Researcher: The target is 5-formyltetrahydrofolate cyclo-ligase from Actinomycetes: MPVTKSHLRAEILSARRSLTQQIHDREAALLARHLDALASPGAVVCAYIPVGTEPGSVAMVDDLARRGCTVLLPVAREDENGTPRPLQWGRHVPGALVAAPFGLREPPPPWLPAEQVRDAATVLVPALAVDRDGARLGRGAGYYDRTLSLAAARTMLVAVVRDDELVDHLPSEPHDVRMTHALTPQQGLLALGRGGPAECRGPGGGSST

The starting antibody Fv, numbered sequentially along each chain, is: VH: QVQLQESGPGLVKPSETLSLTCTVSGFPVVSLFWHWVRQAPGKGLEWLGVIGLDEITYYNTPFTSRLTISVDTSKNQFSLKLSSVTAADTAVYYCARMNNYALYHWGQGTLVTVSS VL: EIVLTQSPDFQSVTPKEKVTITCRASQSLKHPLHWYQQKPDQSPKLLIKHNSELLSGIPSRFSGSGSGTDFTLTINSLEAEDAATYYCQQNGDKSFTFGQGTKLEIK

Here is the predicted structure of the unmutated complex.
């Protein structure tokens, strides 16, 4: 029985809706702790504001900015035909988010072009699931799919998922952009088989800069 | 290309529940915001409600006690249930997709008549 | 609650005339206003988004303007196919409102 992306999305979203607020908040706190390992003053981090049952919290994003990262947040727009554009980016300043309709929040203008993602050391990518080869299951609107091809080859592409959402295998297409890492509440930052950076070797090799 | 198609019974008896389904093609239903709008004969457009991320709903105030909007992700559909209908609920019902805070894509509309 | 009041409710017009439809909000809008066209027996169609941006395929005789509480839709040289009902629409944080509509008919 082939499992479709629509069925997988339904299962994962149903599981997320069944979580208590207490469990969600505990997992968000764990994710925030792990994100501190990504903070490097002056580094550019493309992040996102978790909504609803999405893993994480605004506090994680605020903490990156307070540690001196340049934090960019996505602004989703569509072209005249209703086709998703590559994401634009707004600089995050804690406390400066503006309300948008139906519970959404966005960074205030001015907004940067999608190509700004080329400057990112790290992109945190919302995902429903990710597999160990870096295949990502998103909500299927296509904003990140159209944006992540613009990222530099060296950039860490980090799928932020719950522990059960890091799976062995997902359906994927040959042209899908692969995640290099997963970030989960219990396991933290994990390199994935195809796109993950090799573990940094400190012996002698640490002199490279 | 996004396409929306309303379906359901065209006739509903007073006091019963009006039930409609919108089948979405070309775009996953979980991705953004999906609206129901109606238009009574000879009248203007009336917003009923929206279902968005994590199936969170917002309903127009007069309908909050009677209206349920829901999603079936596996069938790529979203639905309307309006309970305790009267003749005043006779209208053409439209489903629509919101992009950039406007309704870019509309179904063809389906007439529902509330009559004994 | 935000109320959108359109003027006029109805107008009988001659081809090539300039037509102006207004939409007034009961309070200043936080988000841009949009305009829809609905021809008889058809679904509404988004015409102008974000106060003034025409959608692809919409003739340049259509234009939109305004901010705050006062918005206008202008048809500079009316064509027969422009006979339709026009609606303005706003988004609030948790609400979605249409104006009552303006019907244009050709003489």
């Amino acid at each position: 029985m082939p499992v479709t992306k629509s069925h997988l999305r339904a299962e994962i979203l149903s599981a997320r809706r069944s979580l208590t607020q207490q469990i969600h908040d505990r997992e968000a706190a764990l994710l925030a702790r792990h994100l501190d390992a990504l903070a490097s003053p002056g580094a550019v981090v493309c992040a996102y504001i978790p909504v609803g049952t999405e893993p994480g919290s605004v506090a994680m994003v605020d903490d990156l900015a307070r540690r001196g990262c340049t934090v960019l947040l996505p602004v989703a727009r569509e072209d005249e035909n209703g086709t998703p554009r590559p994401l634009q980016w707004g600089r995050h300043v804690p406390g400066a988010l503006v309300a948008a309709p139906f519970g959404l929040r966005e960074p205030p203008p001015p907004w940067l072009p999608a190509e700004q993602v080329r400057d990112a050391a790290t992109v945190l990518v919302p995902a429903l699931a990710v597999d160990r080869d870096g295949a990502r299951l998103g909500r299927g609107a296509g904003y990140y799919d159209r944006t992540l091809s613009l990222a530099a080859a060296r950039t860490m592409l980090v799928a932020v998922v719950r522990d059960d959402e890091l799976v062995d295998h997902l359906p994927s297409e040959p042209h899908d952009v692969r995640m290099t890492h997963a970030l989960t509440p219990q396991q933290g930052l994990l390199a994935l088989g195809r796109g993950g950076p090799a573990e940094c070797r400190g012996p002698g090799g640490g002199s490279s800069t | 290309q996004v396409q929306l198609q309303e379906s359901g019974p065209g006739l509903v008896k007073p006091s019963e529940t009006l039930s409609l389904t919108c089948t979405v093609s070309g775009f996953p239903v979980v991705s953004l915001f999906w609206h129901w709008v109606r238009q009574a004969p000879g009248k203007g457009l009336e917003w009923l409600g929206v279902i968005g991320l994590d199936e969170i709903t917002y309903y127009n105030t007069p309908f909050t006690s009677r209206l349920t909007i829901s999603v079936d992700t596996s069938k790529n559909q979203f639905s309307l249930k309006l309970s305790s209908v009267t003749a005043a609920d006779t209208a053409v019902y439209y489903c629509a997709r919101m992009n950039n805070y406007a309704l870019y894509h509309w179904g063809q509309g389906t007439l529902v008549t509330v009559s004994s | 609650e935000i109320v959108l009041t359109q003027s006029p409710d109805f107008q009988s017009v001659t081809p090539k005339e300039k037509v102006t439809i207004t939409c007034r909000a009961s309070q200043s809008l936080k988000h841009p206003l949009h305009w829809y066209q609905q021809k008889p027996d058809q679904s509404p169609k988004l015409l102008i988004k974000h106060n003034s941006e025409l959608l692809s395929g919409i003739p340049s005789r259509f234009s939109g303007s305004g901010s705050g509480t006062d918005f206008t839709l202008t048809i500079n040289s009316l064509e027969a196919e422009d006979a339709a009902t026009y609606y303005c629409q706003q988004n609030g944080d948790k609400s979605f409102t249409f104006g009552q509509g303006t019907k244009l008919e050709i003489k």

Modeller: Every structure and binding outcome here is predicted rather than measured.

Researcher: If we make VH Y58A, do we lose predicted affinity?

Modeller: Yes, predicted affinity falls. Alanine still meets target Phe102, but probably covers less of it than tyrosine does. VH Tyr101 also loses its hydrogen bond to target Glu106. The start remains the parent, which only an improvement replaces.

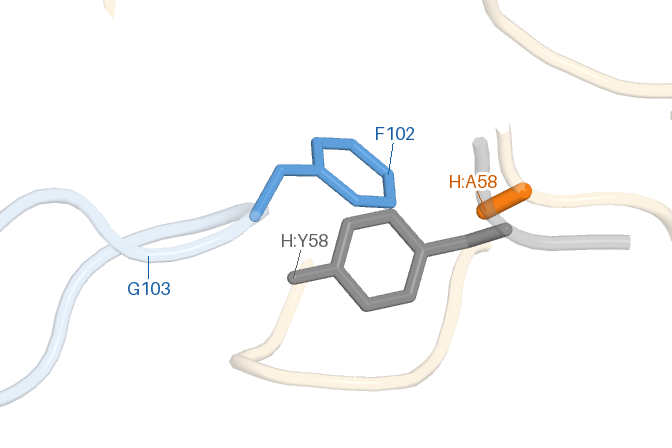
VH Y58A beside target Phe102 and Gly103, with the old side chain gray, the new one orange and target residues blue. In every panel, a dashed line is a polar contact in that particular model; a bond that most other predictions lack is treated as absent in the text.

Researcher: VH N99H: good idea or bad idea?

Modeller: Neither, really. Modelled binding holds steady. Histidine keeps this CDR-H3 position's hydrogen bond to target Glu78 and also reaches Gly82, to no evident benefit.

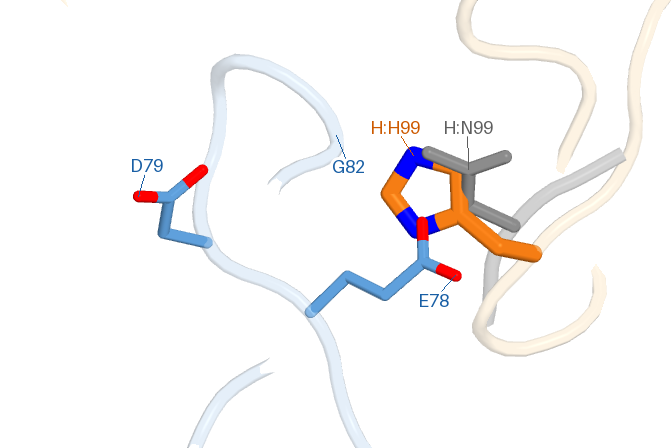
VH N99H with target Glu78, Asp79 and Gly82.

Researcher: Up, down, or flat: predicted binding after VL L55W?

Modeller: Down. Leucine only grazes target Glu80, while tryptophan rests against Glu80 and Asn81. But VH Asn100 loses its packing with target Glu78, and VH Tyr101 its bond to target Glu106, so the bulk may unsettle CDR-H3.

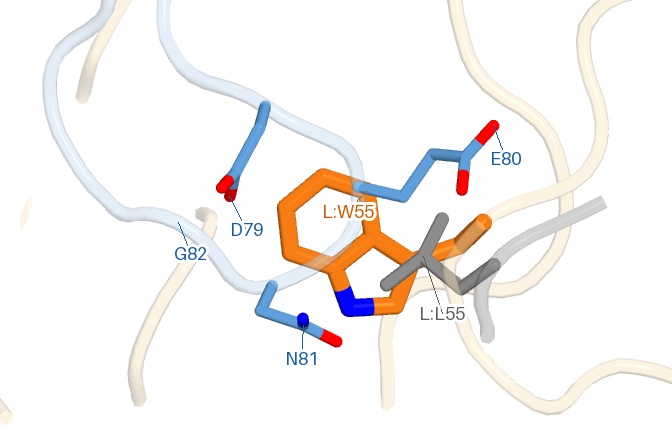
VL L55W beside target residues Asp79 through Gly82.

Researcher: Does VL N91Y cost us predicted affinity?

Modeller: No, it is kept. Either side chain lies against target Pro101. Target Phe102 gains VH Tyr101 as a neighbor and loses VH His35 and Trp47, perhaps an even trade.

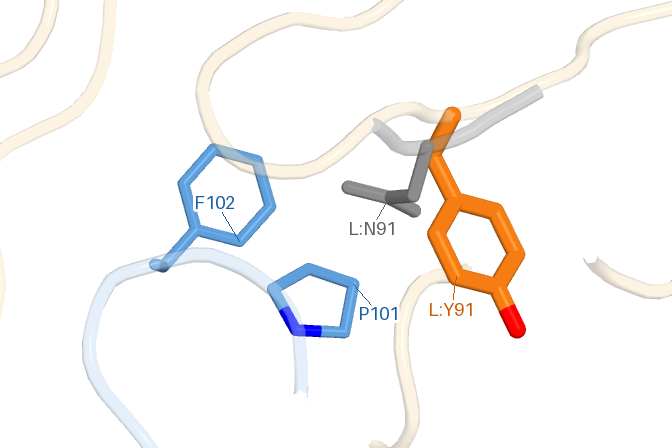
VL N91Y with target Pro101 and Phe102.

Researcher: VH L32V with VH Y104H: good idea or bad?

Modeller: Neither; computed binding is about the same. VH position 32 still only brushes target Glu78. Histidine loosens the contact tyrosine makes with target Gly82, which seems dispensable.

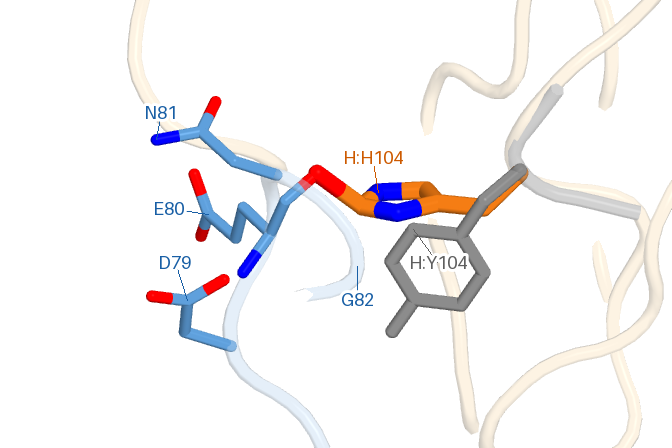
VH Y104H near target residues Asp79 through Gly82.

Researcher: Is modelled binding up, down, or flat after VH S31A?

Modeller: Up, and this becomes the parent. In CDR-H1, alanine keeps serine's contact with target Ala141 and adds Arg139. A methyl group may suit this spot better than a hydroxyl, which is costly to bury without a partner.

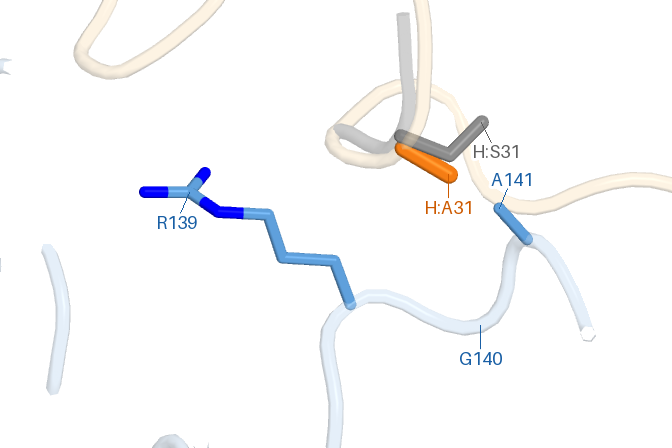
VH S31A with target Arg139, Gly140 and Ala141.

Researcher: If we make VH V50E, do we lose predicted affinity?

Modeller: Yes, it falls sharply. Glutamate sits against target Phe102 as valine does, so the likely cost is burying a charge beside that hydrophobic ring.

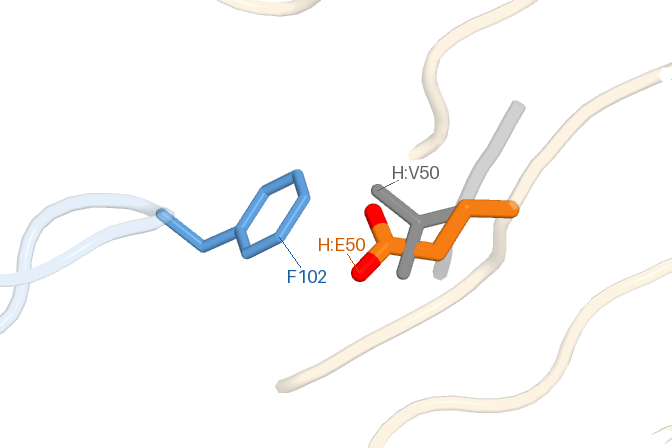
VH V50E beside target Phe102.

Researcher: And VH V50I: good idea or bad?

Modeller: Neither, really. Predicted binding holds. Isoleucine preserves the contact with target Phe102, suggesting that staying nonpolar matters more here than exact size.

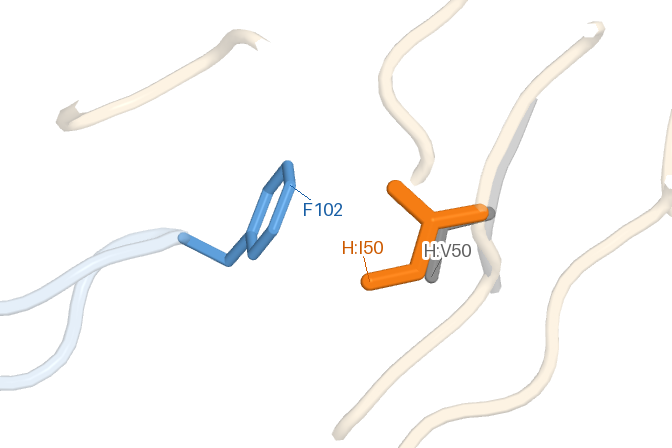
VH V50I beside target Phe102.

Researcher: Up, down, or flat: computed binding after VL F96A?

Modeller: Up, so the parent takes this substitution. Alanine gives up most of phenylalanine's contact with target Phe102, but VL Gly92 gains a backbone-to-backbone hydrogen bond to that residue, and VH Tyr101 settles against target Glu106. Removing the ring may let the CDR-L3 backbone approach more closely.

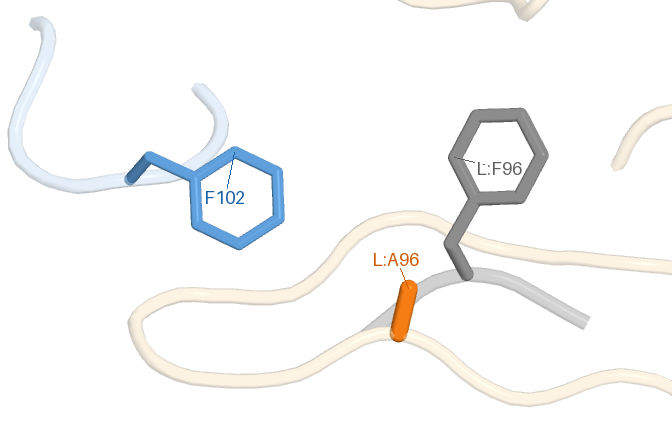
VL F96A with target Phe102.

Researcher: If we pair VH P28S with VH V30I, does predicted affinity suffer?

Modeller: No, it is kept. Serine gains a hydrogen bond to the backbone of target Arg139, while isoleucine loses valine's contacts with that arginine, keeps target Leu13 and reaches Arg9. These shifts may cancel, but this round cannot separate them.

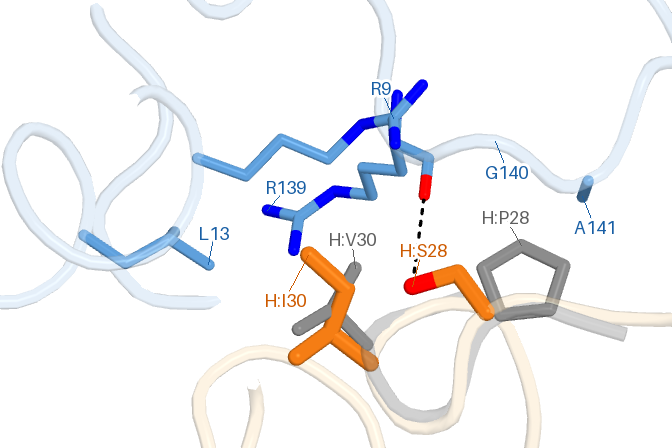
VH V30I and P28S with target Arg9, Leu13 and Arg139 through Ala141.

Researcher: VH Y104R: good move or bad?

Modeller: Neither; expected binding stays level. Tyrosine's packing against target Glu80 in this parent gives way to a hydrogen bond with its backbone. Meanwhile, VH Val30 loses its backbone bond to target Arg139.

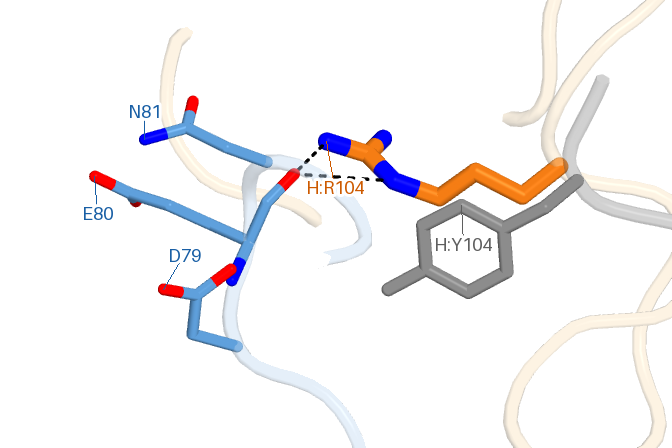
VH Y104R near target Asp79, Glu80 and Asn81.

Researcher: Up, down, or flat: predicted binding after VH L53D?

Modeller: Flat. Aspartate keeps leucine's contact with target Val51 and drops the one with Arg139. Despite its negative charge, it forms no salt bridge with that arginine.

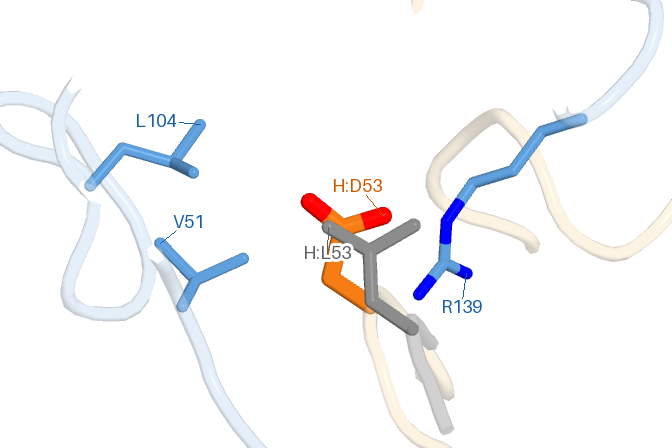
VH L53D with target Val51, Leu104 and Arg139.

Researcher: Do we lose modelled affinity with VL G92S?

Modeller: No, it holds. The hydrogen bond to target Phe102 runs between backbones, and serine makes it just as glycine does.

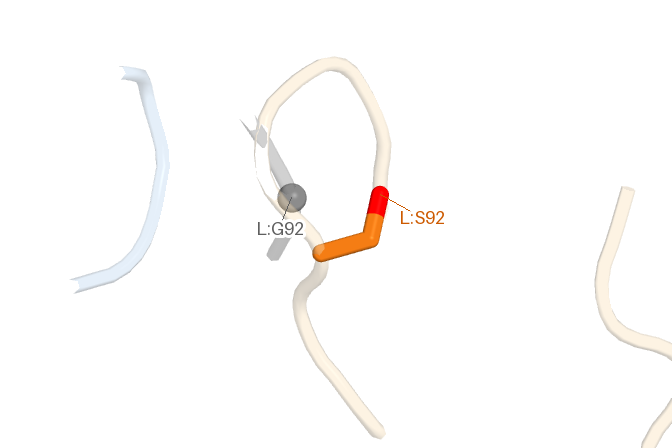
A close-up of VL G92S.

Researcher: VH L32S with VH E55G: good idea or bad?

Modeller: Good idea; predicted affinity rises, and both enter the parent. Serine loses leucine's faint touch on target Glu78, and glycine gives up glutamate's salt bridge to target Arg17. Neither holds a steady target contact, yet VH Pro28 and Ala31 gain packing against target Arg139. The loops may seat better, though neither substitution can be credited alone.

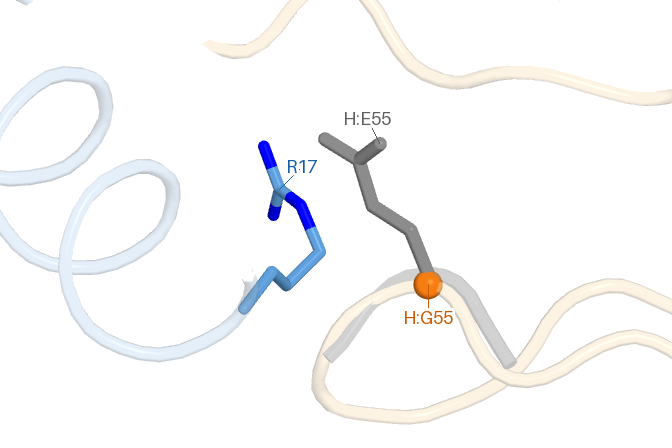
VH E55G with target Arg17.

Researcher: Is computed binding up, down, or flat after VL L55A?

Modeller: Flat. Leucine leans on target Glu80 in this parent and alanine lets go, so that contact seems to contribute little.

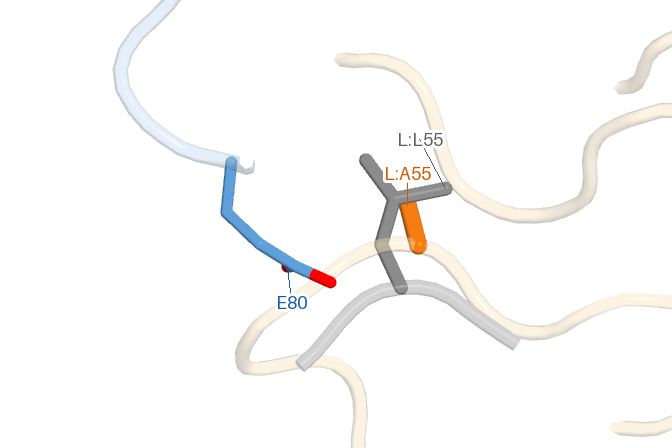
VL L55A near target Glu80.

Researcher: If we make VH H35V, do we lose predicted affinity?

Modeller: Yes, it falls. Valine misses target Phe102, which histidine touches, and VH Phe33 comes away from it too. VH Tyr58 gains a hydrogen bond to that residue's backbone, apparently too little to offset a looser pocket.

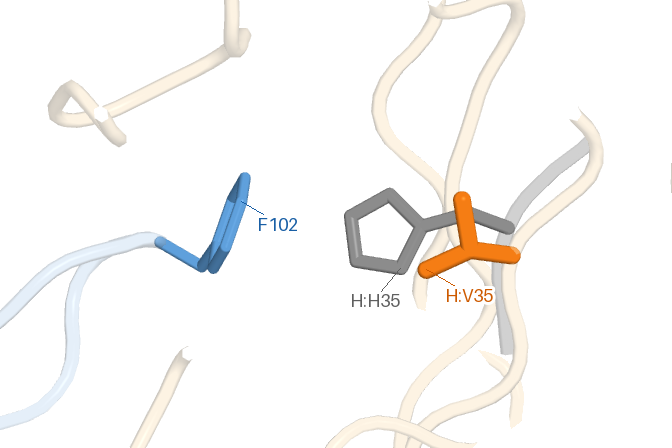
VH H35V beside target Phe102.

Researcher: Which design comes out best overall?

Modeller: The one carrying VH S31A, L32S and E55G with VL F96A, predicted to bind far better than the start: VH: QVQLQESGPGLVKPSETLSLTCTVSGFPVVASFWHWVRQAPGKGLEWLGVIGLDGITYYNTPFTSRLTISVDTSKNQFSLKLSSVTAADTAVYYCARMNNYALYHWGQGTLVTVSS VL: EIVLTQSPDFQSVTPKEKVTITCRASQSLKHPLHWYQQKPDQSPKLLIKHNSELLSGIPSRFSGSGSGTDFTLTINSLEAEDAATYYCQQNGDKSATFGQGTKLEIK

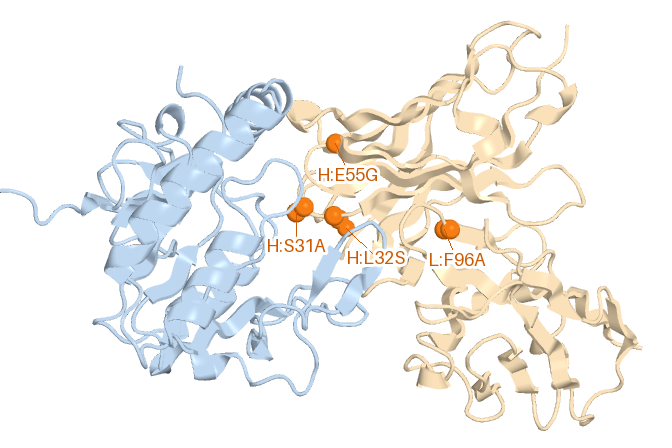
The final complex, with the target pale blue, the binder pale orange and side chains that differ from the start as orange spheres.

Researcher: So what does this target want from a binder?

Modeller: The predictions favor a largely nonpolar pocket around target Phe102, lined by VH Phe33, His35, Trp47, Val50, Tyr58 and Met98. They favor keeping the rings at VH 35 and 58, with valine or isoleucine at VH 50. At VL 96 they prefer small alanine to phenylalanine, with the backbones of VL Gly92 and Asp93 bonding to the target's.

They also prefer alanine to serine at VH 31, against target Arg139 and Ala141, and favor the small pair VH Ser32 and Gly55, even at the price of a salt bridge. The modelled interface retains other charge pairs, VH Asp54 with target Arg139 and VH Arg97 with target Glu78, though no round tests them.

What the predictions discourage is a negative charge at VH 50 above all, then trimming VH His35 or Tyr58, or placing a bulky tryptophan at VL 55.